Student: What are the starting molecules, and how do they fit together?

The target is a DUF1311 domain-containing protein from Henriciella: MTPRTVLLPLALLLFASGCQGYKTRGACDDDVDRLQGAIRDTTTYLDALRPELRAGFAELHDCDRISEGCDAETWLLRAQNMQRAHQDVRTRFARAVELWSPDACVPHLQNYTLSPPDPATWRGYFFTLDETGDQIDELVDRFERRVG

The starting design is a 92-residue minibinder: MKKEEIKEKLKERAENGATVDEIVEILLATEEAAEAGKLTDEEVDDMLKAVLNIAQALPPEKRKELAKKLREEAAKGSEGAYLIAHILEIYM

This is the structural model for those sequences.
Amino acid sequence: MTPRTVLLPLALLLFASGCQGYKTRGACDDDVDRLQGAIRDTTTYLDALRPELRAGFAELHDCDRISEGCDAETWLLRAQNMQRAHQDVRTRFARAVELWSPDACVPHLQNYTLSPPDPATWRGYFFTLDETGDQIDELVDRFERRVG
Amino acid sequence: MKKEEIKEKLKERAENGATVDEIVEILLATEEAAEAGKLTDEEVDDMLKAVLNIAQALPPEKRKELAKKLREEAAKGSEGAYLIAHILEIYM
Repeated sequence: MTPRTVLLPLALLLFASGCQGYKTRGACDDDVDRLQGAIRDTTTYLDALRPELRAGFAELHDCDRISEGCDAETWLLRAQNMQRAHQDVRTRFARAVELWSPDACVPHLQNYTLSPPDPATWRGYFFTLDETGDQIDELVDRFERRVG
Repeated sequence: MKKEEIKEKLKERAENGATVDEIVEILLATEEAAEAGKLTDEEVDDMLKAVLNIAQALPPEKRKELAKKLREEAAKGSEGAYLIAHILEIYM
């Protein structure tokens, strides 16, 4: 008598403890690697973006000074391509940050087996992506006005 | 440097201008506070925007000097310095 009643509460307690659902060390390593890779890829992209933005603003300056020499149609298409690529990079970066779940990796953080990037780091990358996105939007807007 | 001190310095420098060294100091203090978990995401964004606005108000030669110093701090490991220098260099 009673064994099933006692066993049922005990089994629920064991399942409740397991329901917190910590990831394996390997899965947490993969998540950290994915985040670190996304940061590296975004840095590479930002470094490549800088000369393209500088060239775009230089062309706008030349277009404002000498209308006949202005290749606004080519630059509009180029700036629109930059805008799409930038949105893709930001989306991929945001997804990598969202997939990082430190709560699911607590045991591995506590025993110092994981070294995730600092949240301040990816916060700074979001800030930079948004600022450079605004610059690309300005290029698109300015060249659209010239094309008519 | 505490959050309140950073905010006060940012307001004062926005109104009065800043030297290159003051901008670097405030940026590094902001980074340190963010890494210590003392700032919300919104506060980080607001403080970085304020730093950028103050830096962009510098004369061109001072902006170049600032970007150089920020790259030096980035080489020491400051991600914030790398990112702000990157933005400034677009305009140079």

Tutor: Every structure and binding outcome here is computed rather than measured. The binder leans on a largely helical site, mainly through two helices. Its helix 3 lies along target R123, F127 and E131. Its helix 5 runs from target T121 and T43 past R50 toward R54 and Q135.

Student: The first candidate swaps E to K at position 35, in binder helix 2, where the glutamate rests against target D118. Does it enhance binding?

Tutor: Yes, predicted binding improves greatly, and this becomes the working design. K35 still touches D118, on a target loop. No salt bridge appears, but replacing a negative charge beside an aspartate probably relieves repulsion.

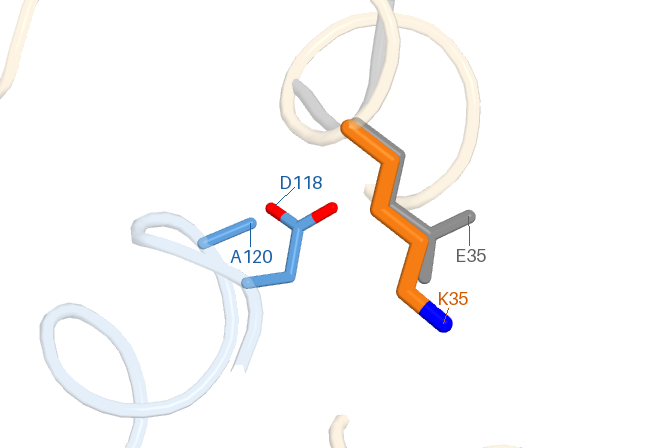
E to K at position 35 near target D118 and A120, with the old side chain gray, the new one orange and target residues blue. Only one of the repeated predictions is pictured each time, with dashes for its possible hydrogen bonds; the text goes by what most predictions agree on, which may be fewer bonds.

Student: Binder Y91 touches target F57 and hydrogen-bonds to Q135. Is binding diminished by Y to R at position 91?

Tutor: No, it is predicted to be enhanced, and the swap is kept. Arginine preserves both partners and adds a salt bridge to target E138, the likely source of the gain.

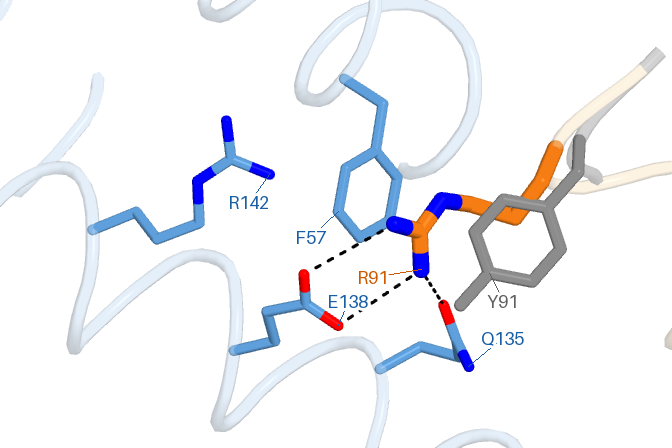
Y to R at position 91, with target F57, Q135 and E138.

Student: Binder I90 sits against target L53 and F57, and binder M92 has a backbone hydrogen bond with target R54. Would I to Q at position 90 plus M to E at position 92 hold more firmly?

Tutor: No, far less firmly in the prediction. Q90 meets target R50, L53 and Q135 but leaves F57, while E92 forms a salt bridge with target R54. Binder R91 also loses its bond to Q135. A polar amide may suit the hydrophobic patch poorly, though neither swap is tested alone.

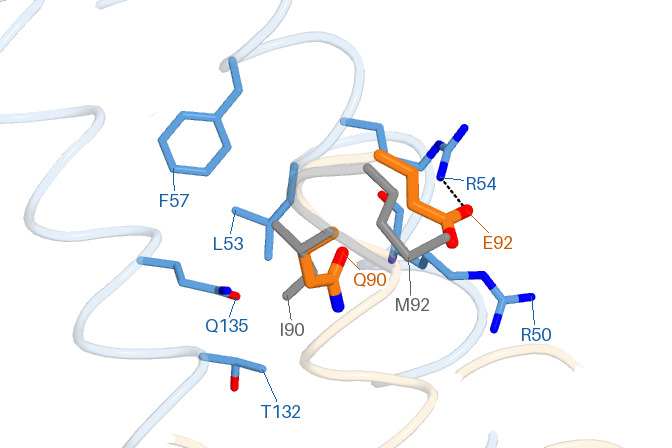
I to Q at position 90 and M to E at position 92, with target L53, R54 and F57.

Student: Take A to L at position 34 with D to L at position 45. The alanine grazes target A120, and the aspartate pairs with target R123. Is this a stronger binder?

Tutor: No, it is modelled as much weaker. L34 reaches A120 and L45 meets target F127, but the salt bridge disappears, as does binder K35's contact with target D118. The added nonpolar contact apparently cannot repay those losses.

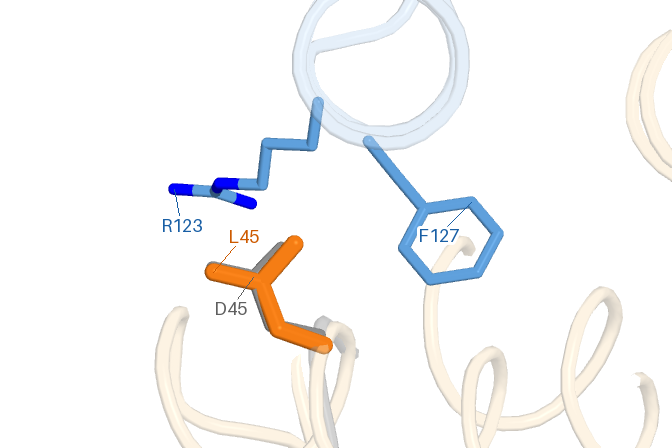
D to L at position 45, with target R123 and F127.

Student: Binder D41 forms a salt bridge with target R123, while binder R91 engages target F57, Q135 and E138. Is D to K at position 41 with R to K at position 91 tighter, looser or the same?

Tutor: Looser, by prediction. K91 keeps F57 and E138 but drops the Q135 hydrogen bond. K41 still touches R123, which loses its salt bridges to binder positions 41 and 45 and its contact with binder V44. This pair alone cannot show which swap is responsible.

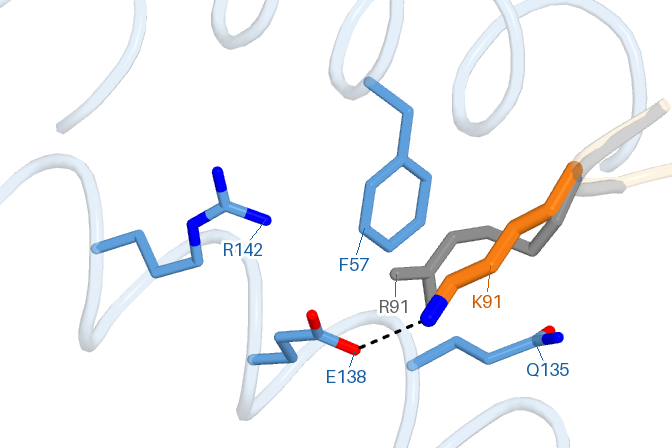
R to K at position 91, with target F57, Q135 and E138.

Student: Binder H86 touches target L46 and hydrogen-bonds to R50; binder I87 lies against target F127, T128 and E131. Does H to I at position 86 with I to H at position 87 enhance binding?

Tutor: No, it reduces predicted binding. I86 only brushes target L46, D47 and R50, and H87 retains just E131. A poorer fit along this stretch of helix 5 is a plausible cause.

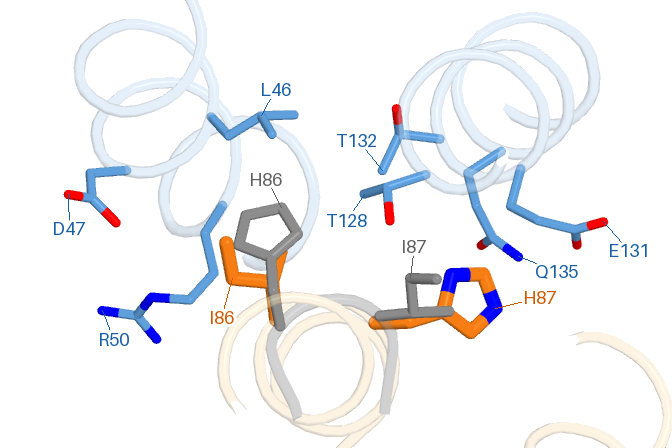
H to I at position 86 and I to H at position 87, with target L46, R50, T128 and E131.

Student: Binder E89 has a salt bridge with target R50 and a backbone hydrogen bond with target R54. Is binding diminished by E to W at position 89?

Tutor: Yes, computed binding falls sharply. The backbone bond survives, but tryptophan cannot supply the negative charge that R50 seems to need.

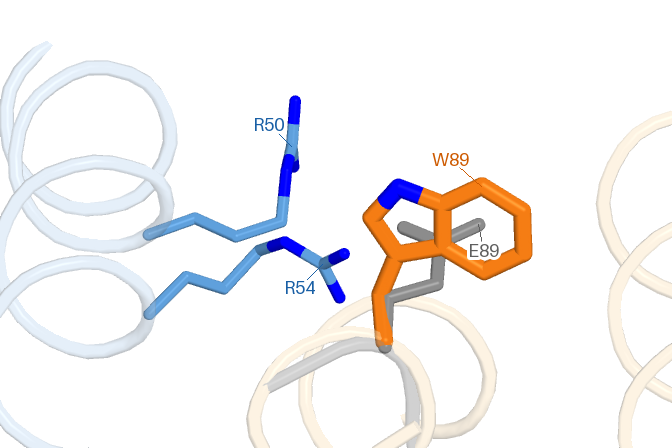
E to W at position 89, with target R50 and R54.

Student: Would H to D at position 86, replacing the ring against target L46 and R50, give a firmer hold?

Tutor: No, the expected hold is far weaker. D86 gains a salt bridge to R50 but leaves L46. Farther away, binder K35 parts from target D118, and binder V44 and D45 from target R123. The histidine's shape may matter more than another charge pair.

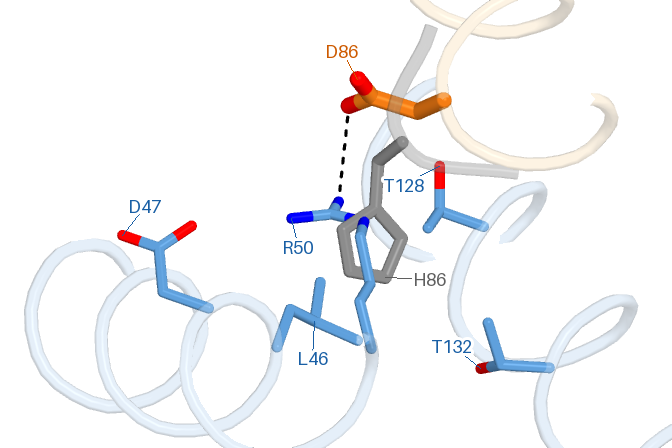
H to D at position 86, with target L46, D47 and R50.

Student: E to N at position 89 puts a small amide in place of the acid paired with target R50. Is that a stronger binder?

Tutor: No, it is predicted to be much weaker. N89 keeps its backbone bond with target R54, but binder M92 loses its own, and the R50 salt bridge is gone. Large and small neutral replacements both suffer, which points to charge.

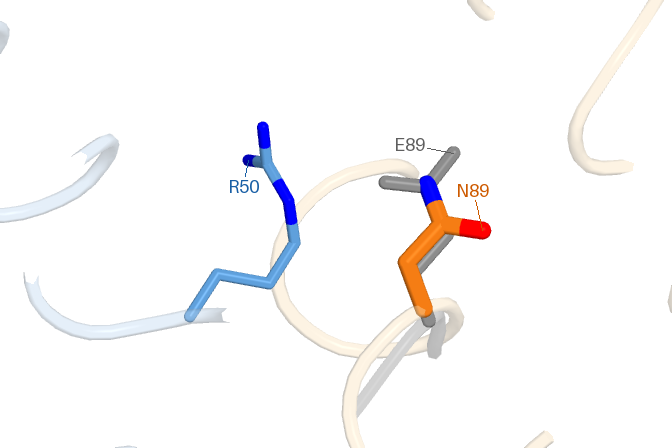
E to N at position 89, with target R50.

Student: What is the verdict on I to W at position 90, where isoleucine meets target L53 and F57?

Tutor: Far looser, as computed. The variant has no reliable placement on the target, so its contacts are unknown. Tryptophan may simply be too bulky.

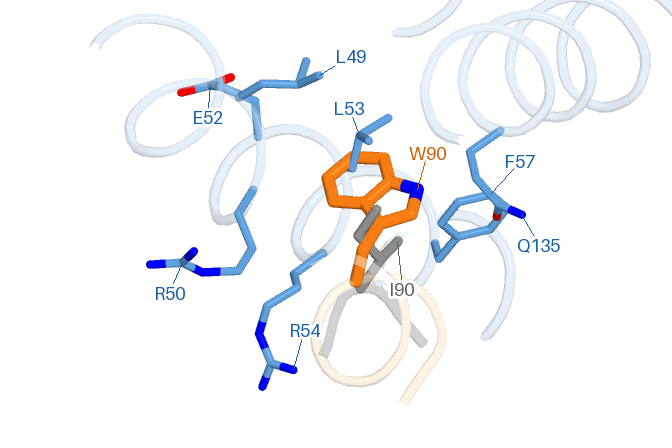
I to W at position 90, overlaid on the working design's pose, with target L53, F57 and Q135.

Student: Binder Y82 touches target T43 and hydrogen-bonds to D47. Does Y to E at position 82 enhance binding alongside H to D at position 86, beside target L46 and R50?

Tutor: No, predicted binding drops steeply. E82 finds no lasting partner, and D86 again trades L46 for a salt bridge with R50. Acids near target D47 may be unwelcome, but the swap at 86 is very costly alone, so the share of position 82 is unclear.

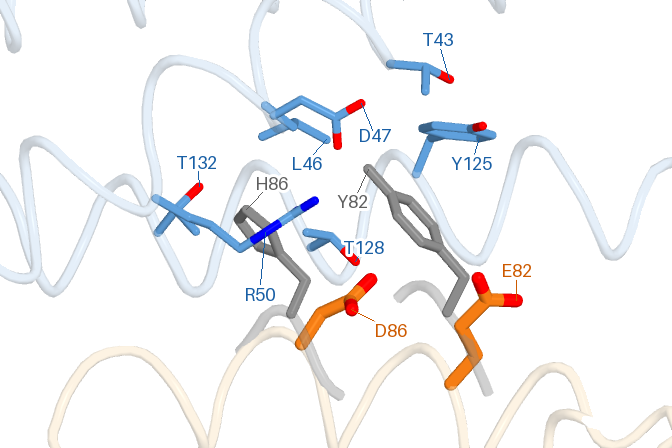
Y to E at position 82 and H to D at position 86, with target T43, L46, D47 and R50.

Student: Binder V44 touches target R123, while binder G80 has no consistent contact. Does V to I at position 44 with G to Y at position 80 make a stronger binder?

Tutor: Yes, stronger in the prediction, and both swaps join the working design. I44 stays against R123. Y80 covers target A120 and G124 and hydrogen-bonds to the A120 backbone. Those small residues plausibly leave room for a ring, though I44 may contribute too.

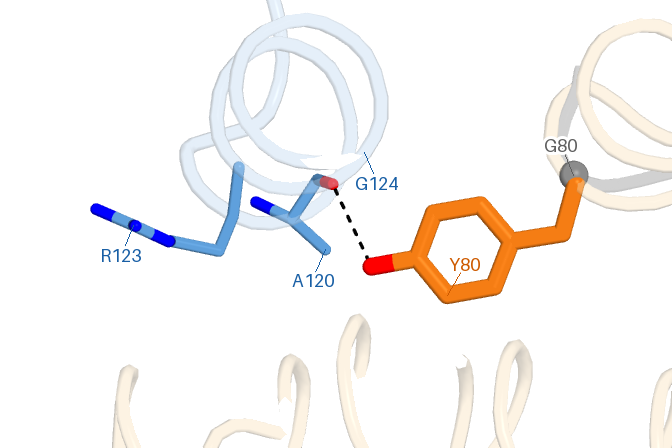
G to Y at position 80, with target A120, R123 and G124.

Student: Is binding diminished by D to K at position 41 alone, given that aspartate's salt bridge with target R123?

Tutor: No, modelled binding is about the same, and the working design keeps D41. K41 touches R123 despite their like charges, so this bridge looks dispensable. That casts suspicion on K91 in the earlier pair, although the surrounding design has since changed.

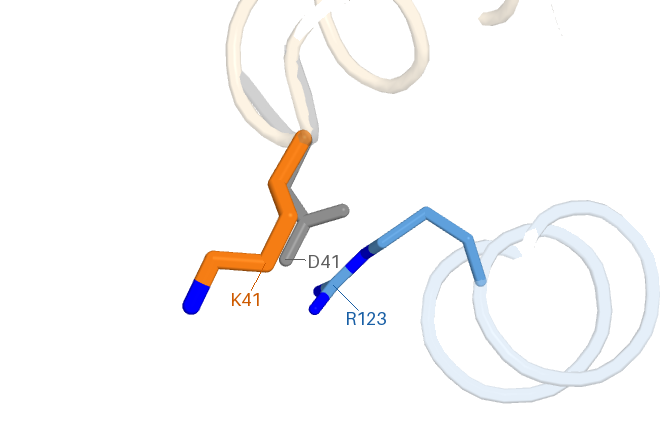
D to K at position 41, with target R123.

Student: Binder L48 lies against target F127, and binder E79 hydrogen-bonds to target T121. Would L to D at position 48 with E to L at position 79 hold more firmly?

Tutor: No, far less firmly, by prediction. D48 remains against F127, and L79 touches target T121 and Y125 without the hydrogen bond. Binder K35, Y80 and H86 also lose contacts. Pressing a charge against an aromatic ring is probably costly, but either swap could be responsible.

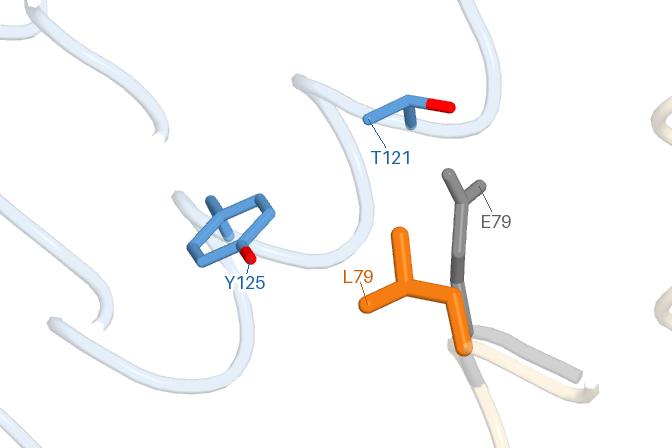
E to L at position 79, with target T121 and Y125.

Student: Binder R71 sits near the like charge of target R50, and binder Y80 covers target A120 and G124. Is R to W at position 71 with Y to S at position 80 tighter, looser or the same?

Tutor: Looser, in the model. W71 settles against R50, while S80 makes no stable contact. This fits a useful role for the tyrosine, without ruling out a cost from W71.

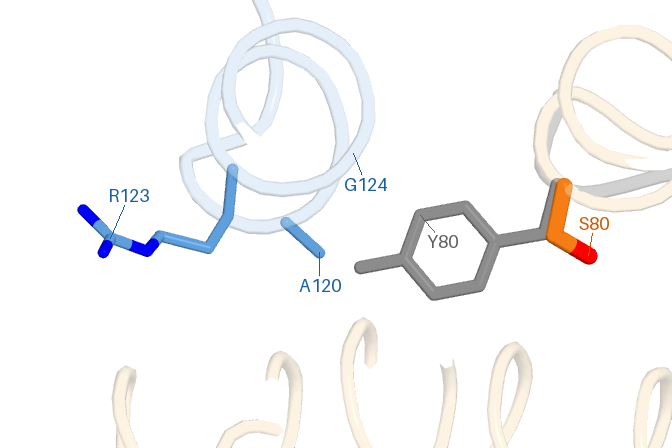
Y to S at position 80, with target A120, R123 and G124.

Student: Does I to A at position 87, trimming the side chain against target F127, T128 and E131, enhance binding?

Tutor: No, predicted binding is essentially unaltered, so I87 stays. A87 loses those contacts. Binder H86 exchanges its hydrogen bonds with target L46 and R50 for one with T132, and binder Y82 gains contact with target T43 and D47. These shifts may compensate, but the contacts do not clearly explain the result.

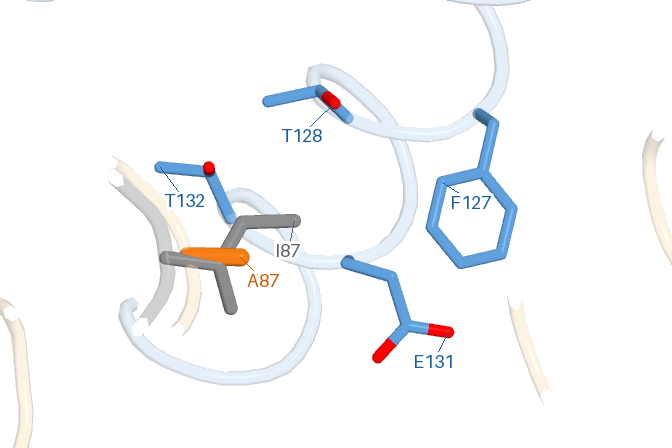
I to A at position 87, with target F127, T128, E131 and T132.

Student: Which design is best overall?

Tutor: The one carrying E to K at position 35, V to I at position 44, G to Y at position 80 and Y to R at position 91. It is predicted to bind far better than the start, with a confidently modelled interface.

Its sequence is: MKKEEIKEKLKERAENGATVDEIVEILLATEEAAKAGKLTDEEIDDMLKAVLNIAQALPPEKRKELAKKLREEAAKGSEYAYLIAHILEIRM

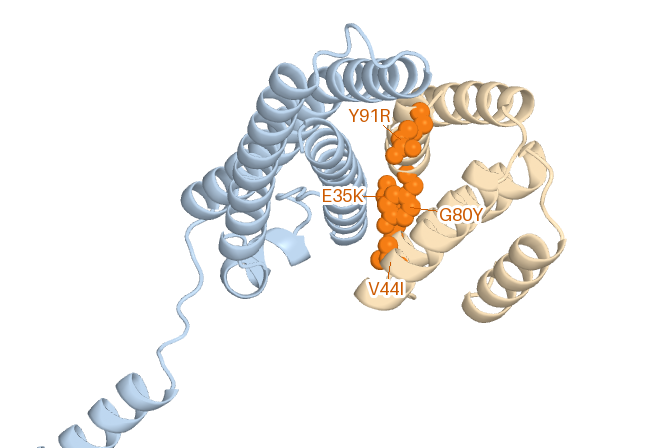
The final complex, with the target pale blue, the binder pale orange and side chains that differ from the start as orange spheres.

Student: So what does this target want from a binder?

Tutor: The predictions favor well-placed charges: lysine rather than glutamate at binder position 35 beside target D118, glutamate at 89 for target R50, and arginine at 91 for target Q135 and E138. They also favor a close fit, with histidine at 86 against target L46 and R50, and a modest hydrophobic side chain at 90 against target L53 and F57.

Paired swaps suggest, less certainly, tyrosine at 80 over target A120 and G124, aspartate at 45 for target R123, and leucine at 48 on target F127. Binder positions 41 and 87 tolerate lysine and alanine respectively. The predictions argue against a neutral residue at 89, a bulky ring at 90, or an aspartate at 86, even though it makes a new salt bridge.